# Designing a minibinder against a bacterial repeat domain

The target is a bacterial repeat domain-containing protein from *Albitalea terrae*, and the sequence shown may be just one of its domains.

Target sequence: MAASCGGGGSDAGSPPFGTAGSGGLSPTKPTTPTSGTQALTVTVIGSGSVISSPAGVNCTSVCTTSFSRGTLVQLTATPGTGVTFSGWTGDCTGQSCSVSMTTDHKVVATFQ

Starting minibinder: SRRGIRKKFEELLEEALKERDKEKFLRSVQEYKRAVKEAAELMSEEMRREIEEALEEFEEEFIEEFERRLRRLS

Structure prediction before any mutation:
Amino acid sequence: MAASCGGGGSDAGSPPFGTAGSGGLSPTKPTTPTSGTQALTVTVIGSGSVISSPAGVNCTSVCTTSFSRGTLVQLTATPGTGVTFSGWTGDCTGQSCSVSMTTDHKVVATFQ
Amino acid sequence: SRRGIRKKFEELLEEALKERDKEKFLRSVQEYKRAVKEAAELMSEEMRREIEEALEEFEEEFIEEFERRLRRLS
């Protein structure tokens, strides 16, 4: 122990080789999706329109609109003259529609 | 939905007549039909069939009506 100039046996020596950082380095370039948008497709069956909040949808037939990812989009259906709103189908159901744009969405507004 | 679809065709007809543009009318009708048929796949078979029957019936009716109206405007 005293003999070598490694001195031996000193204290908590670091292992000579075991202090490597992480082995197996992969490039950790995150695949950042371009701070992206998600598509909302609105189809209107019958006479009427659909608008959104935040603004982006003003649709009377079929529209595809992009929103920033994570946006909460509320859709409002306005019937045309002489018809009434029947409801939502697709990614919405019932009489009201709100979707979170964490993925693409498709909704259908029906007027009768 | 039949009443709603008919009113939609009336709107498409009136818009195309303002421009006297038969090609615009035909494109609008085809685009609308395609979108509605696709959306109807999310509905019951009975509703899908009713919608498709209305689309075919009204397409034929309103193409003829467009041609009649256009001739009167000439």
């Amino acid at each position: 122990m005293a003999a070598s100039c490694g001195g031996g046996g000193s204290d908590a020596g670091s292992p000579p080789f075991g202090t490597a950082g992480s082995g197996g380095l992969s490039p950790t370039k995150p695949t950042t999706p371009t701070s992206g948008t998600q598509a909302l497709t609105v189809t209107v069956i019958g006479s009427g329109s659909v608008i959104s909040s935040p603004a982006g949808v003003n649709c009377t037939s079929v529209c595809t609109t992009s929103f920033s990812r994570g946006t909460l989009v509320q859709l409002t259906a306005t019937p045309g003259t002489g018809v009434t709103f029947s409801g939502w189908t697709g990614d919405c159901t019932g009489q009201s529609c709100s979707v979170s744009m964490t993925t693409d969405h498709k909704v259908v507004a029906t007027f009768q | 939905s039949r009443r709603g679809i008919r009113k939609k065709f009336e709107e498409l007809l009136e818009e195309a007549l303002k421009e006297r543009d038969k090609e615009k009318f035909l494109r609008s009708v085809q685009e609308y039909k395609r979108a509605v048929k696709e959306a109807a796949e999310l509905m019951s078979e009975e509703m899908r069939r009713e919608i498709e029957e209305a689309l075919e019936e009204f397409e034929e009716e309103f193409i003829e009506e467009f041609e009649r109206r256009l001739r009167r405007l000439s």

The structures and binding effects described here are all computed, not measured.

## The site

The 74-residue binder gathers its three helices around target I45, a hydrophobic residue on a strand. Binder I5, V36, M43 and I51 all touch this side chain. Nearby, A35 rests against target V62, and A39 against target T43 and V108.

The neighboring loops offer polar partners. Binder G4 makes a backbone-to-backbone hydrogen bond with target S47, to which E11 also bonds. Binder K8 and Y32 bond to the backbone of target T60 and G46, respectively.

Each variant is built on the current lead, initially the starting design, and compared with it. Mutations, and residues not marked as the target's, belong to the binder.

## A39S

A39S leaves predicted binding essentially unchanged. On helix 2, the serine keeps alanine's contact with target T43 and adds a hydrogen bond to it, but loses target V108. Meanwhile, L42 gains contact with target K106 and V108. These changes may roughly cancel, and the starting design remains the current lead.

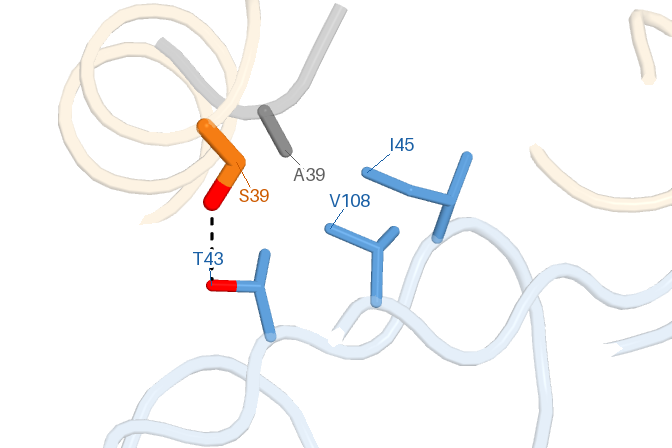
A39S beside target T43, I45 and V108, with the old side chain in gray, the new one in orange and target residues in blue. These views use one predicted model apiece and draw its polar contacts as dashes; the text goes by what most predictions agree on, which may be fewer bonds.

## G4L + V36L

G4L + V36L is strongly disfavored by the calculation, which yields no reliable bound arrangement. In the lead, G4 brings helix 1 close enough to bond with the backbone of target S47, and V36 on helix 2 meets target I45. Leucine adds bulk at both places and could crowd either one. Neither mutation is kept.

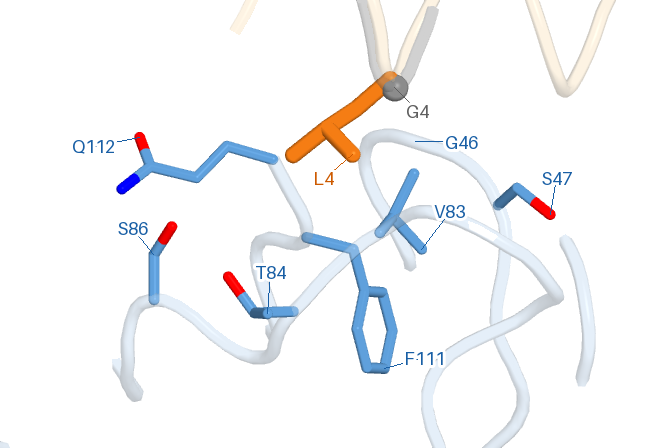
G4L near target G46, S47, F111 and Q112, with the variant superimposed on the earlier design's pose.

## R3N

With R3N, predicted binding is improved. The arginine near the start of helix 1 only grazes target G82, whereas asparagine hydrogen-bonds to that residue's backbone and lies against target Q112. A short amide seems well matched to a loop so close at hand. This variant becomes the current lead.

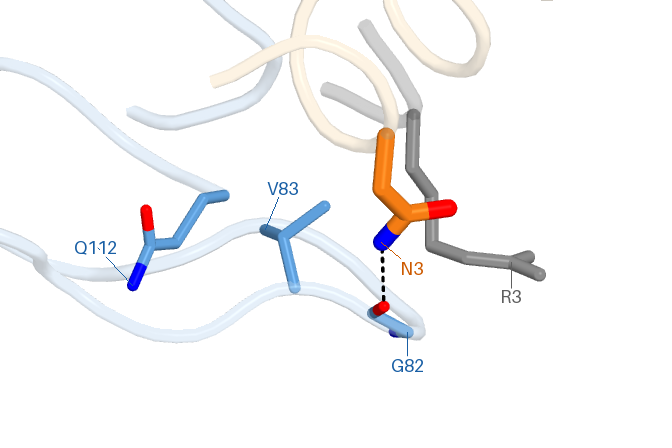
R3N with target G82, V83 and Q112.

## N3E + K8I + Y32H

Predicted binding is greatly reduced by N3E + K8I + Y32H, and the binder can no longer be placed with confidence. All three original residues bond to the target backbone: N3 at G82, K8 at T60 and Y32 at G46. The glutamate and isoleucine side chains lack hydrogen-bond donors, and histidine has less reach than tyrosine. Any of these differences could contribute, and the lead stands.

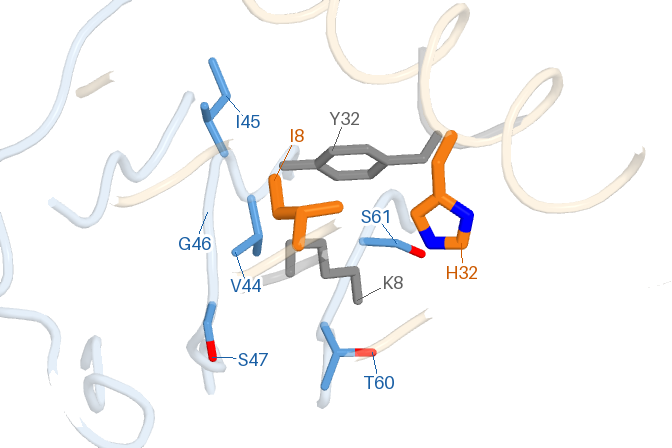
K8I and Y32H overlaid on the earlier pose, near target I45, G46 and T60.

## K8R + A35R + L42V

The calculation strongly disfavors K8R + A35R + L42V and finds no dependable docking. In the lead, K8 touches target G46 and bonds to target T60, while on helix 2, A35 meets target V62 and L42 meets target G90. A long, charged arginine may fit poorly where alanine faces valine, but its effect cannot be separated from the others. All three mutations are dropped.

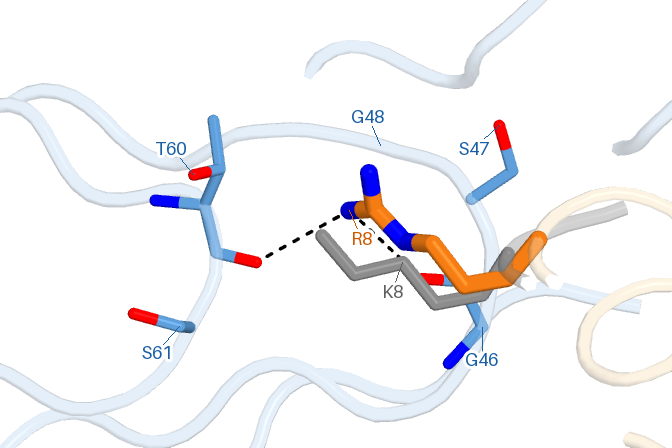
K8R among target G46, S47, T60 and S61.

## M47K + E53R

M47K + E53R improves predicted binding and becomes the current lead, with N3 retained. Both positions lie on helix 3, and neither touches the target consistently before or after. The pair makes the binder more positively charged, but the contacts do not explain the gain.

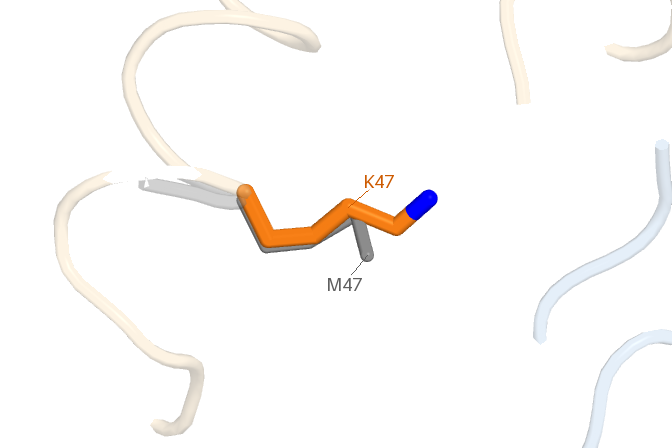
M47K, with no target residue near enough to be drawn.

## L42F

L42F reduces predicted binding and is not kept. The leucine only brushes target T89, G90, K106 and V108, while phenylalanine settles against the last three. However, neighboring M43 loses its contact with target T89. The ring may gain its new contacts at the expense of the surrounding fit.

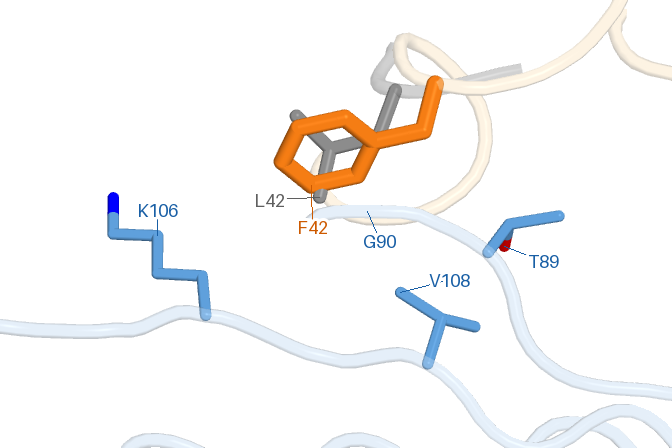
L42F beside target T89, G90, K106 and V108.

## N3R

N3R, which restores the starting residue, is disfavored by the calculation. Here arginine keeps the hydrogen bond to the backbone of target G82 but loses contact with target Q112. A salt bridge also appears between E38 and target K106, evidently without making up the difference. Asparagine is now favored over arginine in two backgrounds, and it stays.

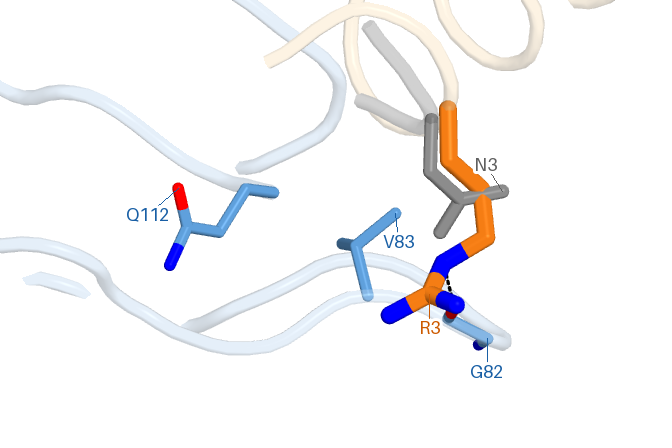
N3R next to target G82, V83 and Q112.

## S1H + N3S + G4S

For S1H + N3S + G4S, predicted binding is sharply reduced. At the binder's N-terminus, H1 rests on target T110, replacing faint contacts with target T110, F111 and Q112. S4 bonds to the backbone of target S47 and F111 and touches target Q112. In contrast, S3 holds neither of asparagine's contacts, and M43 loses target T89. The losses may outweigh the gains, or a side chain at position 4 may shift the helix. The lead is retained.

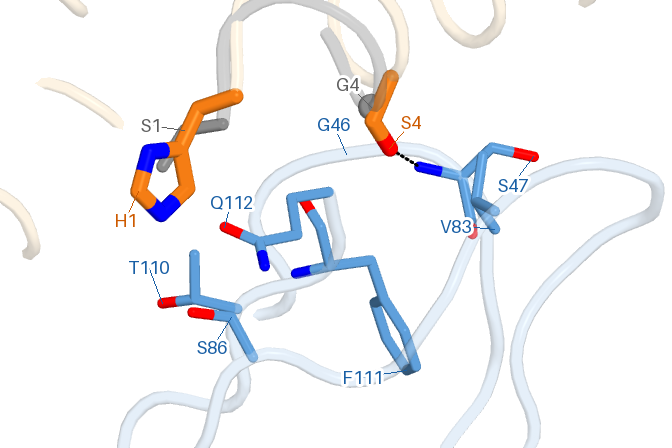
G4S and S1H with target S47, T110, F111 and Q112.

## N3M + I5E + M43T

N3M + I5E + M43T is disfavored by the calculation and set aside. Methionine at position 3 touches target V83 but gives up the bond to target G82. Glutamate at position 5 only skims target I45 and G46. In the loop after helix 2, the new threonine keeps target T89 but loses target I45. Although L42 gains contact with target V108, thinner hydrophobic cover over target I45 and the missing hydrogen bond are both plausible costs.

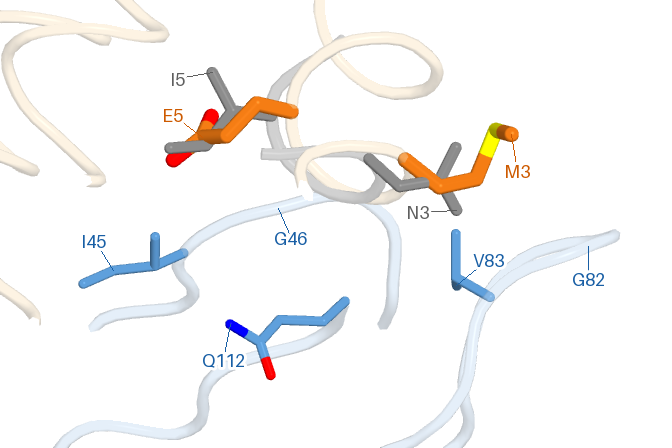
N3M and I5E near target I45, G82, V83 and Q112.

## K7M + V36R + L42T

A large reduction in predicted binding follows K7M + V36R + L42T, leaving no trustworthy model of the complex. In the lead, K7 lies against target V83, V36 meets target I45, and L42 makes only light contacts. Placing arginine's charge beside target I45 is a possible cause, though it is not tested alone. None of the three is carried forward.

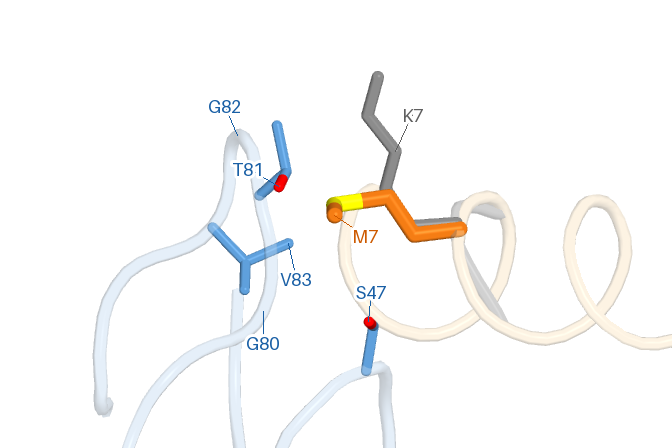
K7M superimposed on the earlier pose, beside target T81, G82 and V83.

## S1A + E11Y + A39I

S1A + E11Y + A39I greatly reduces predicted binding, and the binder's placement becomes uncertain. S1 has little contact to lose, but E11 on helix 1 bonds to target S47, and A39 fits against target T43 and V108. Tyrosine could disrupt that bond, and branched isoleucine could be too large for alanine's space. The lead stays as it is.

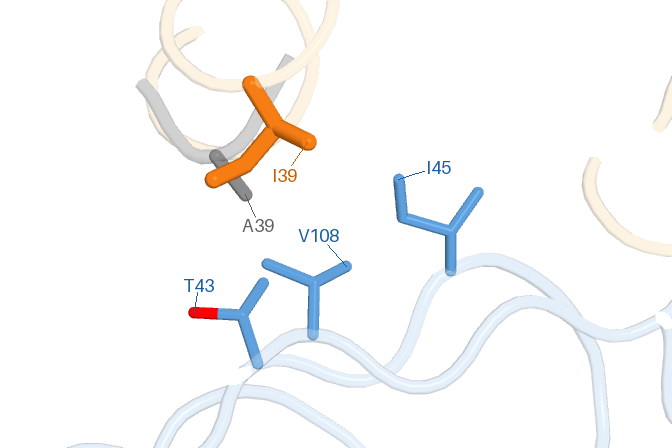
A39I with target T43, I45 and V108.

## V36F

The calculation disfavors V36F, so valine stays. Phenylalanine still touches target I45, and L42 gains a backbone hydrogen bond to target T89 along with contacts to target K106 and V108. Yet I5 loses target I45, and M43 loses target T89. The larger ring appears to rearrange the interface, suggesting that size matters here as well as hydrophobicity.

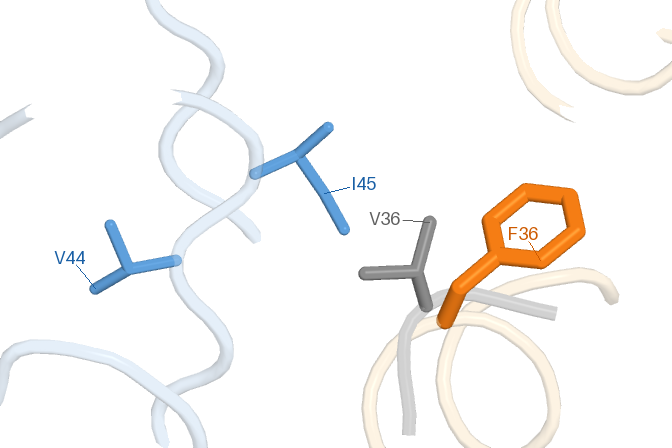
V36F beside target V44 and I45.

## I5R + K8R + Y32L

With I5R + K8R + Y32L, predicted binding is heavily reduced and no convincing complex emerges. I5R puts a charge where isoleucine meets target I45, K8R reshapes the residue that bonds to target T60, and Y32L removes the hydroxyl suited to bonding with target G46. Both variants containing K8R fare poorly, but each carries other mutations that could be responsible. The variant is discarded.

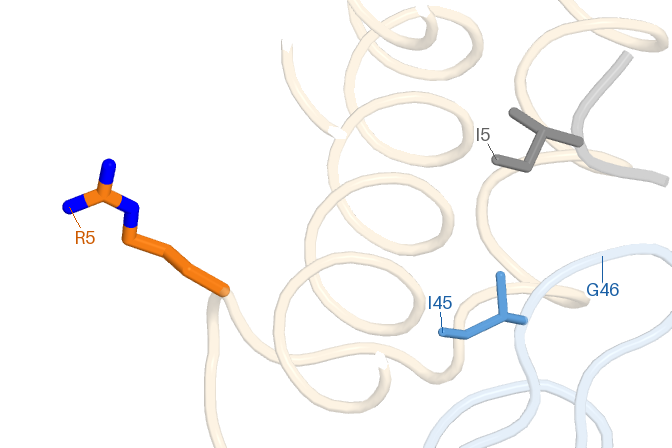
I5R laid over the earlier pose, near target I45 and G46.

## N3Y + G4Y

N3Y + G4Y is strongly disfavored by the calculation, with no well-defined binding mode. Two large rings replace the compact residues that bond to the backbone of target G82 and S47. They probably obstruct the close approach of helix 1, and the lead keeps N3 and G4.

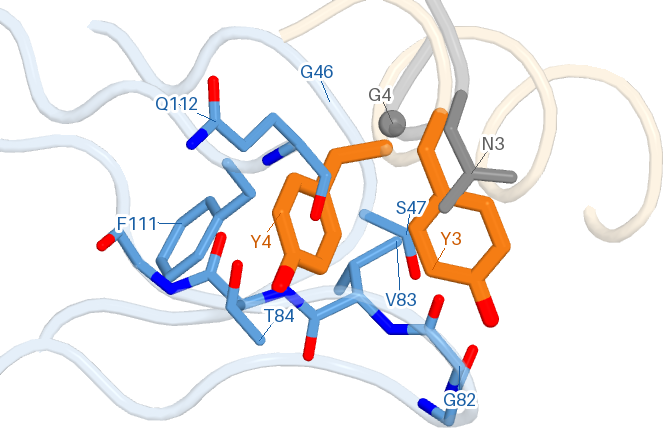
G4Y and N3Y placed on the earlier pose, among target S47, G82, V83 and Q112.

## L13M + Q30R + E56D

Predicted binding is improved by L13M + Q30R + E56D, and all three mutations enter the current lead. They sit on helices 1, 2 and 3, respectively, with no lasting target contact in either design. An indirect effect through helix packing or charge is possible, but the contacts offer no explanation.

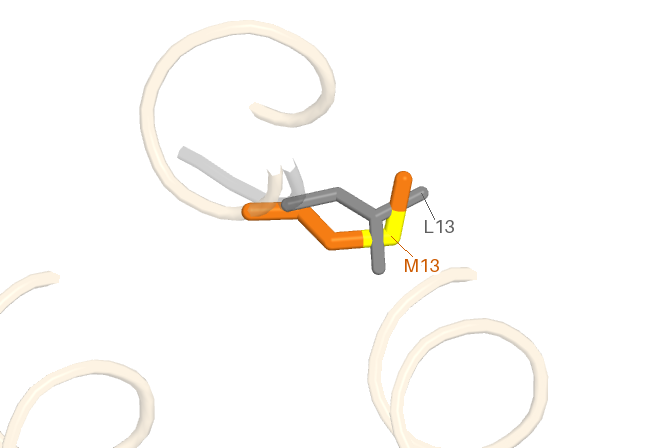
L13M, with no target residue within drawing distance.

## S28D + V29I

After S28D + V29I, predicted binding is about unchanged. These helix 2 positions have no persistent contact with the target before or after mutation. The added charge and slightly larger side chain seem tolerated together, but the lead is not replaced.

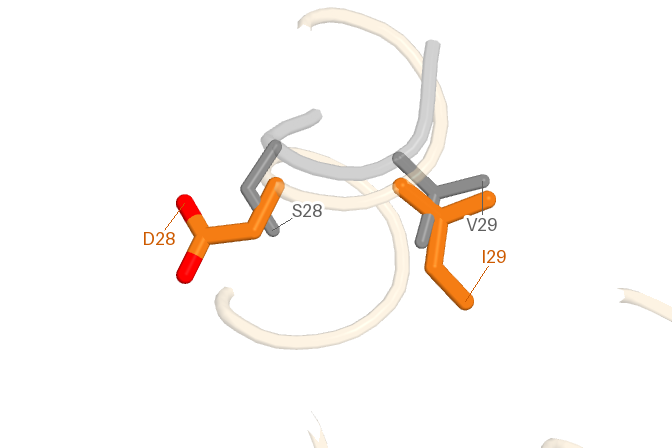
S28D and V29I, with no target residue close enough to appear.

## The resulting design

The best design overall is R3N + L13M + Q30R + M47K + E53R + E56D. Its predicted binding is greatly improved over the start, and its interface is modelled with confidence.

Final sequence: SRNGIRKKFEELMEEALKERDKEKFLRSVREYKRAVKEAAELMSEEKRREIERALDEFEEEFIEEFERRLRRLS

Of the mutated residues, only N3 contacts the target steadily. It keeps its bond to target G82, although its contact with target Q112 is no longer evident. Y32 now bonds to the backbone of both target V44 and G46.

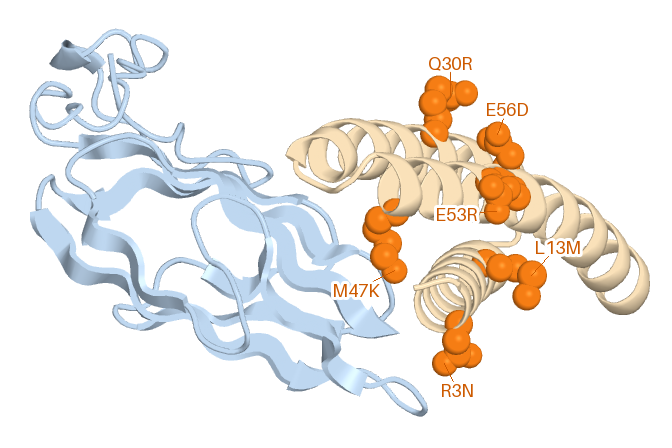
The whole final complex, with the target in pale blue, the binder in pale orange and side chains that differ from the start as orange spheres.

## What this target wants from a binder

The predictions favor moderately sized hydrophobic side chains around target I45, supplied by I5, V36 and M43. Beside them, small residues at positions 35 and 39 face target V62, T43 and V108, with serine tolerated at 39.

Around this patch, the favored designs hydrogen-bond largely to the target's backbone. Asparagine at position 3 reaches target G82, glycine at 4 pairs with target S47, lysine at 8 reaches target T60, and tyrosine at 32 reaches target V44 and G46. E11 adds a bond to target S47, and K7 lies along target V83. Single mutations support N3 over arginine, and V36 and L42 over phenylalanine. Most other preferences are inferred from combined mutations and are less certain.

The calculations argue against bulk at position 4, phenylalanine at 36 or 42, charges beside target I45, and the loss of side chains that bond to the target backbone. Extra contacts do not guarantee better predicted binding, especially when existing ones are lost, while mutations away from the interface can improve it.